Scientist: The target is the bacterial endoribonuclease YbeY: MTVEPQADEAGIQTEIAVLSDLWDGLPEAEEIVRRAVDAVVARDDMTIPPDAELSVALADDAMVQRLNREYRAKDKPTNVLSFPAAHGPLLGDVVVAYETLVSEAGEEGLAPADHLTHLTIHGLLHLLGYDHETEAEAVAMEAMETSILAGLGIADPHATGRMMPDGPHARP

The starting nanobody, numbered sequentially like the target, is: QVQLVESGGGLVQAGGSLRLSCAASGFTYRITSAAWYRQAPGKEREWVAAINLVFGYTKYADSVKGRFTISRDNAKNTVYLQMNSLKPEDTAVYYCYVRSGGDYWGQGTQVTVSA

Predicted structure:
């Protein structure tokens, strides 16, 4: 009987910190995040660095806006931030804003759990080198997100009014 | 101009201690993550320790866990590596590394641990 190392079994070792009591409103959040990460890792076309590690912070709008201003030179609200790590196996940090998550889910008619799944995938894909700076990059990244979400039984988030190439970037 | 400058290396007896410093300058905004790597003669560069400067958590390679401590002084924009209970196997050039829009390496500082 052979026991594999923990990192190899999970693909990406994921540490989750709940940094706001607001997340009591979504008590399964940690399980949702882990399933989202596993879905990315399960893709045949995904290159995952060996012994990869991920940190996820379940935060609030105030924290995310402060981090965006202080560390990314952008003073705008956003639903998720990614901070690439300087450490080889650590991919970096994904930080999710609770209020924006819930507000966007309500506006789009999405379950908050499904939206968290999408935002986690989005943040992780950024740490894995995907981007949406150009039209071609945005289309490729959105197609990847849609495919991963479909495998989880989650409806295409881009179909609910996000069919336009420009997509909303200033979402409350 | 962006610079990472390591200091604190030298020759020390096995069981001794050294403290390495990595002073960062020329960055427009705070560095969010930093790491120490080392390279022994004839070996590939290996990761030693990392610190998340936003949330403060630290990670260590198994070979140094319990003996080395990475820390920071945000006011001086400096990252430290405290190395205790040094072994001859810790002999290497130690490099500070930052990923911040690009890859930034220091010049390296030699640590030599004699038996």
């Amino acid at each position: 009987m052979t026991v594999e190392p923990q990192a190899d079994e999970a693909g990406i070792q994921t540490e989750i910190a709940v940094l706001s009591d607001l997340w009591d409103g979504l008590p399964e959040a940690e399980e949702i995040v882990r399933r989202a990460v596993d879905a990315v890792v399960a893709r045949d076309d995904m290159t995952i660095p060996p012994d990869a590690e991920l940190s996820v912070a379940l935060a609030d709008d105030a924290m995310v806006q402060r981090l965006n201003r202080e560390y990314r030179a952008k003073d705008k609200p956003t639903n998720v931030l990614s901070f690439p790590a300087a450490h080889g196996p650590l991919l970096g940090d994904v930080v999710v804003a609770y209020e924006t998550l819930v507000s966007e889910a309500g506006e789009e008619g999405l379950a908050p759990a499904d939206h968290l799944t999408h935002l986690t995938i989005h943040g992780l894909l950024h740490l894995l080198g995907y981007d949406h700076e150009t039209e071609a990059e945005a289309v490729a990244m959105e197609a990847m997100e849609t495919s991963i979400l479909a495998g989880l039984g989650i409806a295409d988030p881009h179909a609910t009014g996000r069919m336009m190439p420009d997509g909303p970037h200033a979402r409350p | 101009q962006v610079q990472l400058v390591e200091s604190g290396g030298g020759l020390v007896q096995a069981g001794g201690s050294l403290r390495l410093s990595c002073a960062a300058s020329g960055f427009t905004y705070r560095i969010t993550s930093a790491a120490w790597y080392r390279q022994a003669p004839g070996k590939e560069r290996e990761w030693v320790a990392a610190i998340n400067l936003v949330f403060g958590y630290t990670k260590y390679a198994d070979s140094v866990k319990g003996r080395f401590t990475i820390s920071r002084d945000n006011a001086k924009n400096t990252v430290y590596l405290q190395m205790n209970s040094l072994k001859p196997e810790d002999t290497a050039v130690y490099y500070c590394y930052v990923r911040s829009g690009g890859d930034y390496w220091g010049q390296g500082t030699q640590v030599t641990v004699s038996a």

All structures and binding changes here are computed, and none is confirmed by measurement.

Does the mutant with Thr32 to Ser in CDR1 and Leu53 to Phe in CDR2 bind more tightly or more loosely than the start?

Colleague: More tightly, by prediction, so it becomes the reference. Thr32 rests on the target's Tyr71 and Phe83, while serine keeps only Phe83. Either residue at 53 just grazes Tyr71. These contacts don't explain the gain.

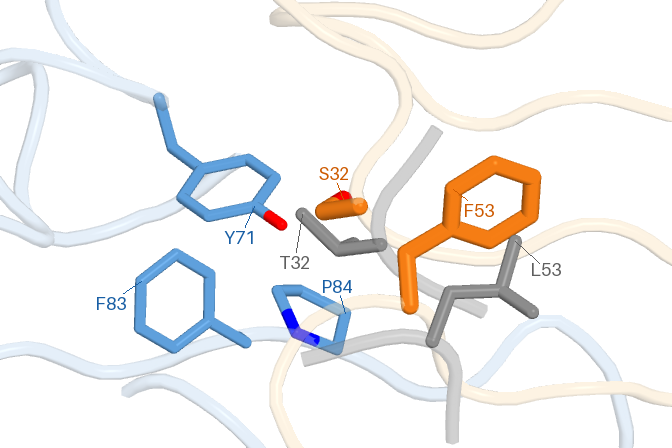
Thr32 to Ser and Leu53 to Phe near target Tyr71 and Phe83, with old side chains gray, new ones orange and target residues blue. Here and below, any dashes link polar atoms that lie close in one sampled model; the text goes by what most predictions agree on, which may be fewer bonds.

Scientist: Gain, loss or no change from Arg30 to Gln with Ala35 to Trp, both in CDR1?

Colleague: A large predicted loss. Arg30 lies against the target's helical Glu70 and Tyr71, and Ala35 against its loop residue Ala86. The mutant has no reliable pose, so crowding by tryptophan is only a guess.

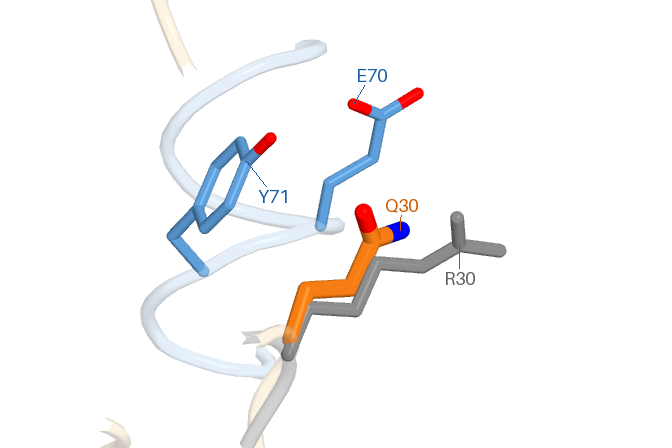
Arg30 to Gln near target Glu70 and Tyr71, overlaid on the earlier pose.

Scientist: Is Ser32 to Gly with Ala35 to Arg worse than the reference?

Colleague: Yes, far worse in the prediction. The reference touches the target's Phe83 and Ala86 from these positions, but again the mutant cannot be placed with confidence. Both mutants enlarge residue 35, which suggests little room there, though neither tests it alone.

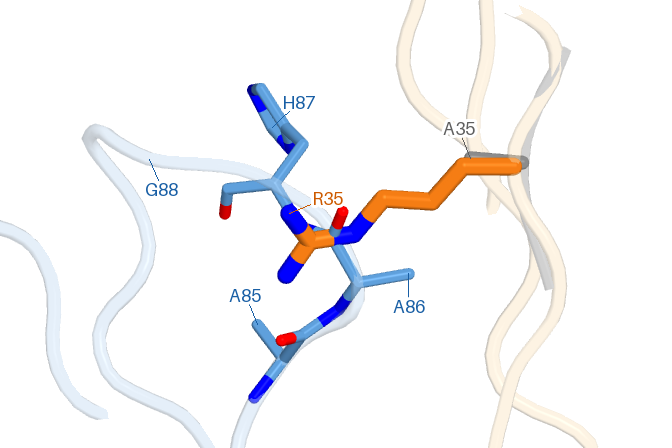
Ala35 to Arg near target Ala86 and His87, overlaid on the earlier pose.

Scientist: Would Ser32 to Asp, with Tyr57 to Gly in CDR2, compromise the hold?

Colleague: Yes, the modelled hold weakens. Aspartate keeps the target's Phe83 and adds Tyr71 and a salt bridge to Arg72. Glycine, however, gives up tyrosine's hydrogen bond to target Asp93 and nearly all its packing on Leu90. Losing the ring may outweigh the new charge pair.

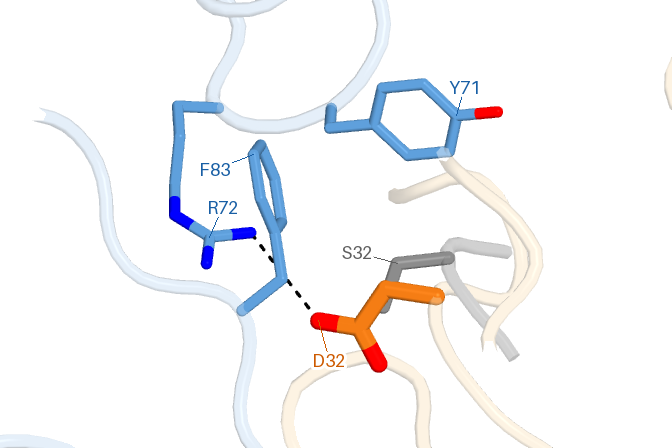
Ser32 to Asp near target Tyr71, Arg72 and Phe83.

Scientist: Do Ala50 to Pro and Phe53 to Met, in CDR2, enhance affinity?

Colleague: No, predicted affinity is diminished. Residue 50 trades the target's His87 for Leu90, and methionine skims Tyr71 as phenylalanine does. The binder's Tyr57 also loses target Asp93, perhaps because rigid proline reshapes CDR2.

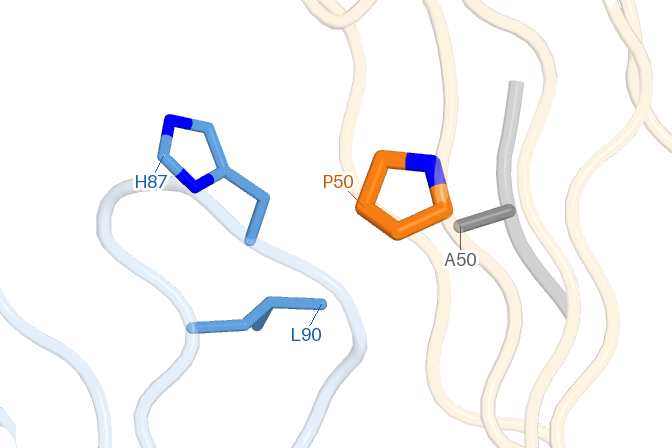
Ala50 to Pro near target His87 and Leu90.

Scientist: How do Arg30 to Trp and, in CDR3, Gly101 to Met affect the bound state?

Colleague: It is predicted to be destabilised. Tryptophan lies on the target's Arg72 instead of Glu70 and Tyr71, and residue 101 makes no lasting contact either way. Leaving that helix patch is a plausible cost.

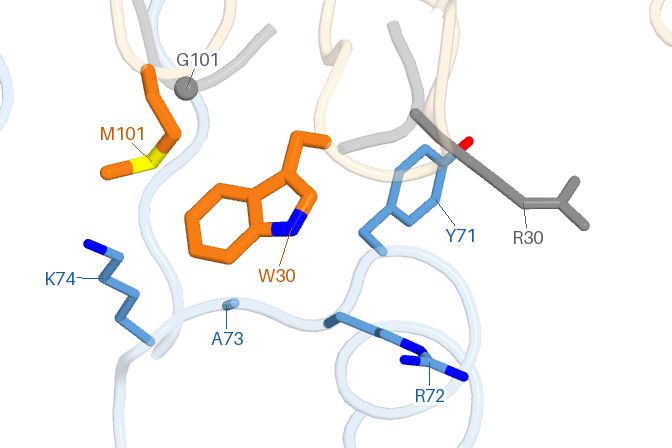
Arg30 to Trp and Gly101 to Met, with target Tyr71 and Arg72 and the old binder overlaid on the new pose.

Scientist: Tighter or looser with Ser33 to Met in CDR1, Ala50 to Asp, and Tyr97 to Met in CDR3?

Colleague: Looser, as modelled. Met33 presses on the target's Ala85 and Ala86, which serine only brushes. Asp50 swaps target His87 for Ala86, and Met97 nearly loses tyrosine's contact with Ala86. A charge beside that nonpolar residue may be costly, but the three effects are entangled.

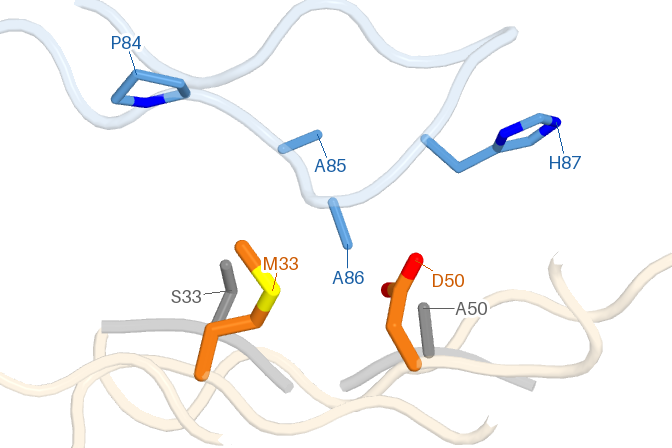
Ser33 to Met and Ala50 to Asp near target Ala85, Ala86 and His87.

Scientist: Gain, loss or no change from Ser33 to Ala alone?

Colleague: A predicted gain, giving a new reference. Serine lightly touches the target's Pro84, Ala85 and Ala86, and alanine just Pro84 and Ala86. Contacts hardly change, but dropping a hydroxyl with no evident partner may suit this nonpolar stretch.

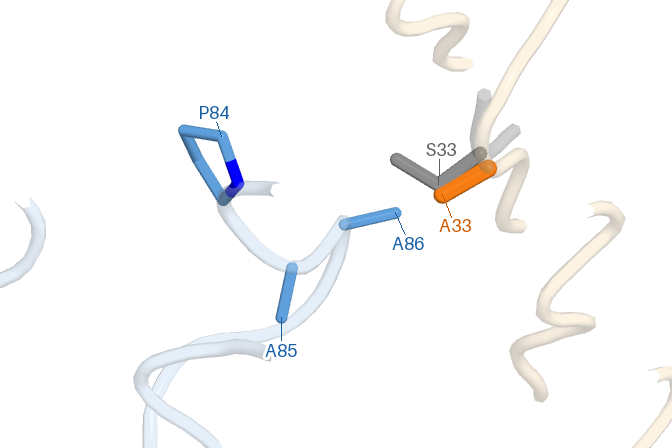
Ser33 to Ala near target Pro84, Ala85 and Ala86.

Scientist: Is Phe55 to Leu, in CDR2, worse?

Colleague: Yes, it is predicted to be worse. Phenylalanine covers the target's Leu19, Ala57, Asp93 and Val95, while leucine reaches only Ala57 and Asp93. In this setting, the smaller side chain seems to leave hydrophobic surface uncovered.

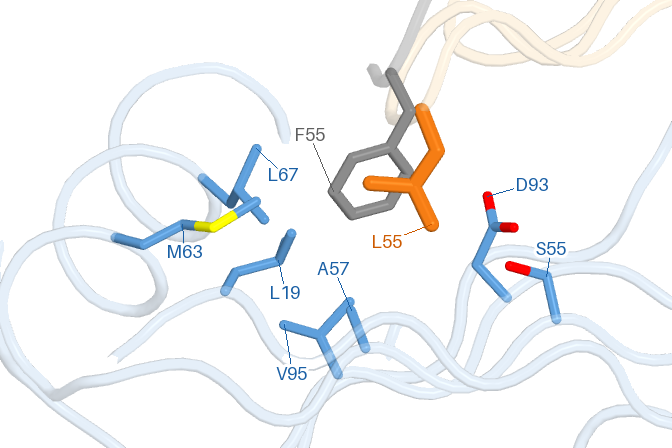
Phe55 to Leu near target Leu19, Ala57, Asp93 and Val95.

Scientist: Would Asn52 to Thr with Thr58 to Ile, both in CDR2, compromise the hold?

Colleague: Unlikely; the computed hold tightens, and this becomes the reference. Residue 52 exchanges a hydrogen bond to the target's Asp93 for packing on Leu90, which Ile58 also brushes where threonine had no steady contact. The binder's Tyr97 gains a hydrogen bond to target His87. More nonpolar surface around Leu90 may help, though neither edit is isolated.

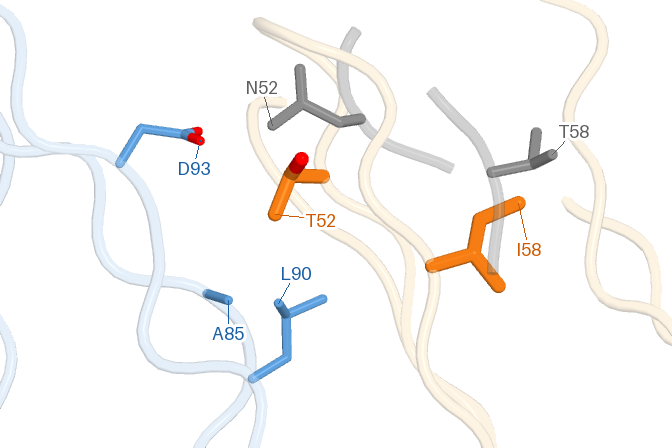
Asn52 to Thr and Thr58 to Ile near target Leu90 and Asp93.

Scientist: Do Tyr29 to Ser and Arg30 to Ser in CDR1, together with Phe55 to Leu, enhance affinity?

Colleague: Yes, predicted affinity is enhanced, and all three carry forward. Residue 29 lets go of the target's Arg72 and Ala73. Ser30 stays on target Glu70 and Tyr71, with a hydrogen bond to Glu70 replacing the salt bridge. Leu55 loses Leu19 and Val95 but lies along the target's strand from Ser55 to Ala57, and its backbone bonds to Asp93. The binder's Ile31 backbone and Thr52 gain hydrogen bonds to target Tyr71 and Asp93, respectively.

Leucine alone loses in the earlier reference, so either its value depends on the surrounding residues or the serines outweigh its cost.

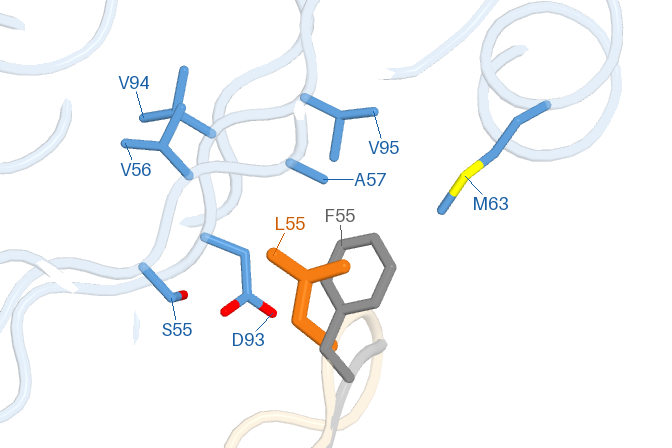
Phe55 to Leu near target Ser55, Val56, Ala57 and Asp93.

Scientist: What does Arg99 to Tyr, in CDR3, do to the bound state?

Colleague: It destabilises it, by prediction. Both side chains rest on the target's Pro84, so the contacts leave this unexplained.

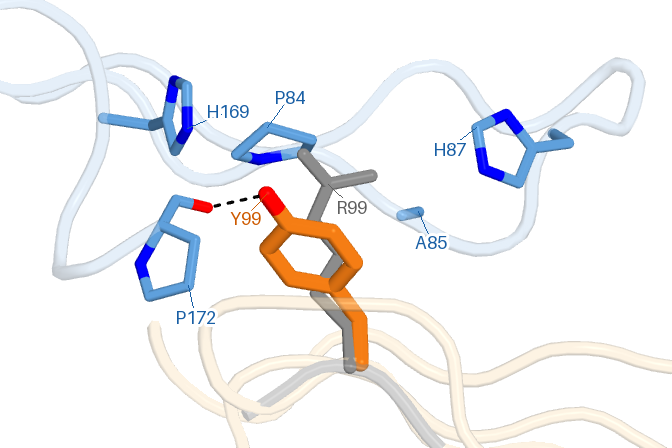
Arg99 to Tyr near target Pro84.

Scientist: Tighter or looser with Ser30 to Arg and Thr52 to His?

Colleague: Far looser in the model. Arg30 keeps the target's Tyr71 but loses Glu70. His52 touches target Ala85 and Leu90, giving up threonine's contacts with Gly92 and Asp93. Backbone hydrogen bonds from the binder's Ile31 and Val54 also go, suggesting that the larger side chains disturb both loops' fit.

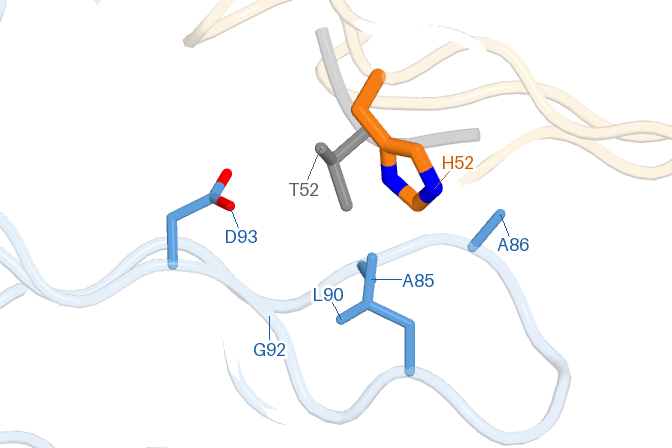
Thr52 to His near target Ala85, Leu90, Gly92 and Asp93.

Scientist: Gain, loss or no change from Leu55 to Tyr?

Colleague: A large predicted loss. Tyrosine reaches the target's Ala17 and hydrogen-bonds to its Ser55, but leucine's backbone bond to Asp93 disappears. So do the hydrogen bonds from the binder's Val54 to Asp93 and Ser30 to Glu70. Phenylalanine works in an earlier reference, so the trouble may be the hydroxyl, or a ring in this changed setting.

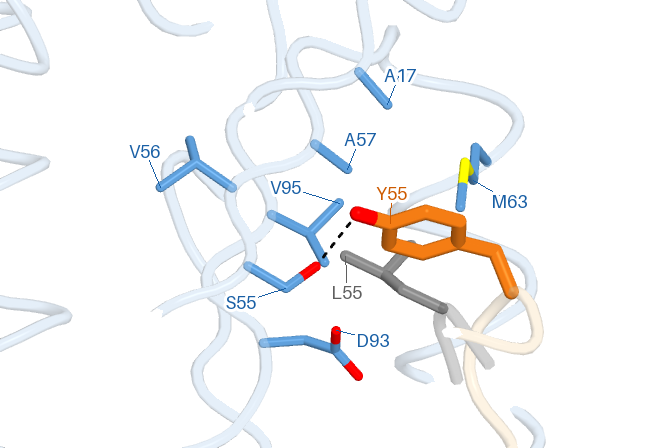
Leu55 to Tyr near target Ala17, Ser55 and Asp93.

Scientist: Is Ser32 to Tyr, with Tyr57 to Phe and Lys59 to Tyr in CDR2, worse?

Colleague: Yes, far worse by prediction. Tyr32 adds the target's Pro84, and Phe57 adds Glu53 and Leu90. But Tyr59 lacks lysine's salt bridge to target Glu53 and its hydrogen bond to the Asp51 backbone. The binder's Ser30 and Ile31 also lose their original hydrogen bonds to the helix. Extra aromatic packing apparently cannot replace these polar links.

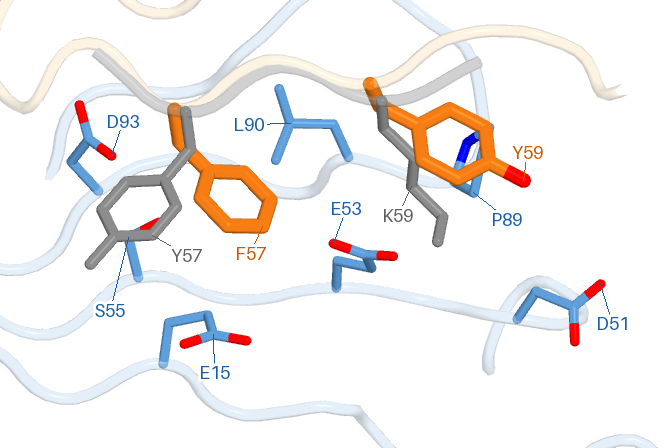
Tyr57 to Phe and Lys59 to Tyr near target Asp51, Glu53 and Leu90.

Scientist: Would Thr52 to Lys compromise the hold?

Colleague: Yes, the predicted hold weakens. Lysine forms a salt bridge with the target's Asp93 and a hydrogen bond to its Ser55, but loses threonine's packing on Leu90 and Gly92. CDR1 also loses bonds to target Glu70 and Tyr71. Fit seems to matter more here than complementary charge.

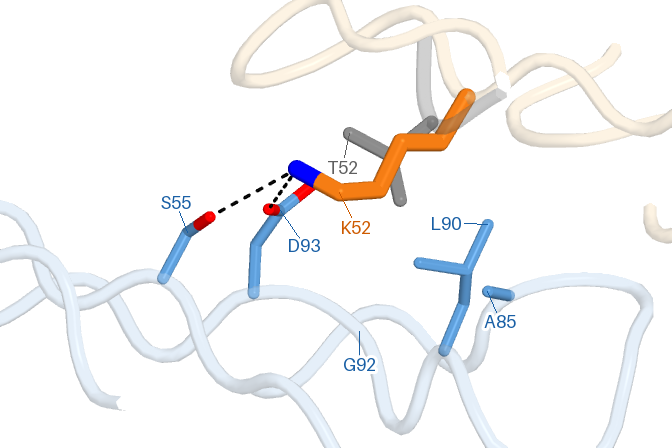
Thr52 to Lys near target Ser55, Leu90 and Asp93.

Scientist: Do Ser30 to Gly, Thr52 to Gly and Ile58 to Thr enhance affinity?

Colleague: No, predicted affinity is greatly diminished. Gly30 retains only a backbone bond to the target's Glu70. Gly52 loses target Leu90, Gly92 and Asp93, and Thr58 no longer brushes Leu90. The binder's Val54 and Leu55 lose their backbone bonds to Asp93 too, perhaps because glycine leaves CDR2 unsupported.

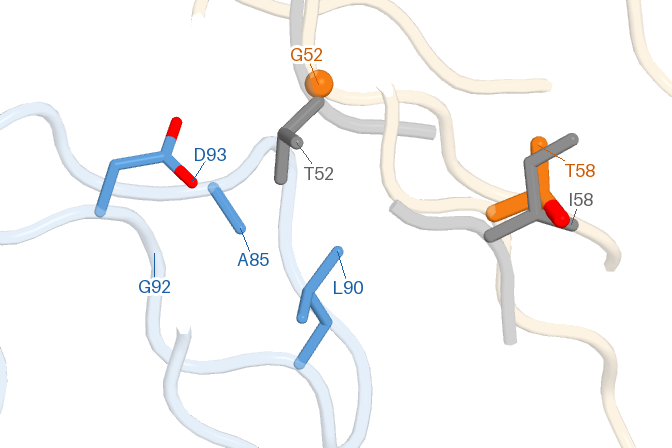
Thr52 to Gly and Ile58 to Thr near target Leu90, Gly92 and Asp93.

Scientist: Which design is best overall?

Colleague: The standing reference, with Ser29, Ser30, Ser32, Ala33, Thr52, Phe53, Leu55 and Ile58. It is predicted to bind far better than the start, with a confidently modelled interface. Its sequence is: QVQLVESGGGLVQAGGSLRLSCAASGFTSSISAAAWYRQAPGKEREWVAAITFVLGYIKYADSVKGRFTISRDNAKNTVYLQMNSLKPEDTAVYYCYVRSGGDYWGQGTQVTVSA

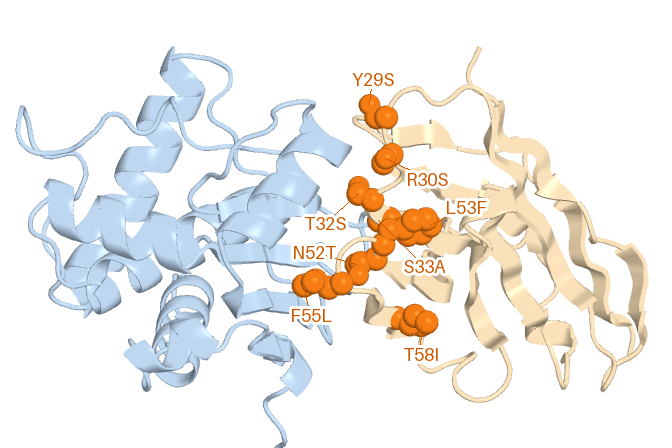
The final complex, with the target pale blue, the binder pale orange and the changed side chains as orange spheres.

Scientist: What does this target want from a binder?

Colleague: The predictions favor a close fit around the target's Asp93. In CDR2, that means compact Thr52, which both bonds to it and packs on Leu90, and nonpolar Val54 and Leu55, whose backbones also bond to it. Tyr57 covers the target's Glu15 and Ser55, and positively charged Lys59 pairs with its Glu53.

In CDR1, they favor small side chains: Ser30 at the target's Glu70, Ser32 against Tyr71 and Phe83, and Ala33 on Ala85, with the Ile31 backbone bonding to Tyr71. In CDR3, Tyr97 and Arg99 lie along the target's Pro84 to His87 stretch.

Single edits argue against Lys at 52 and Tyr at 55 or 99. Combined edits suggest, less surely, avoiding bulk at 35, Pro or Asp at 50, His or Gly at 52, and stripping away Tyr57 or Lys59. A new salt bridge or extra packing is not favored when it costs the hydrogen bonds that seat CDR1 and CDR2.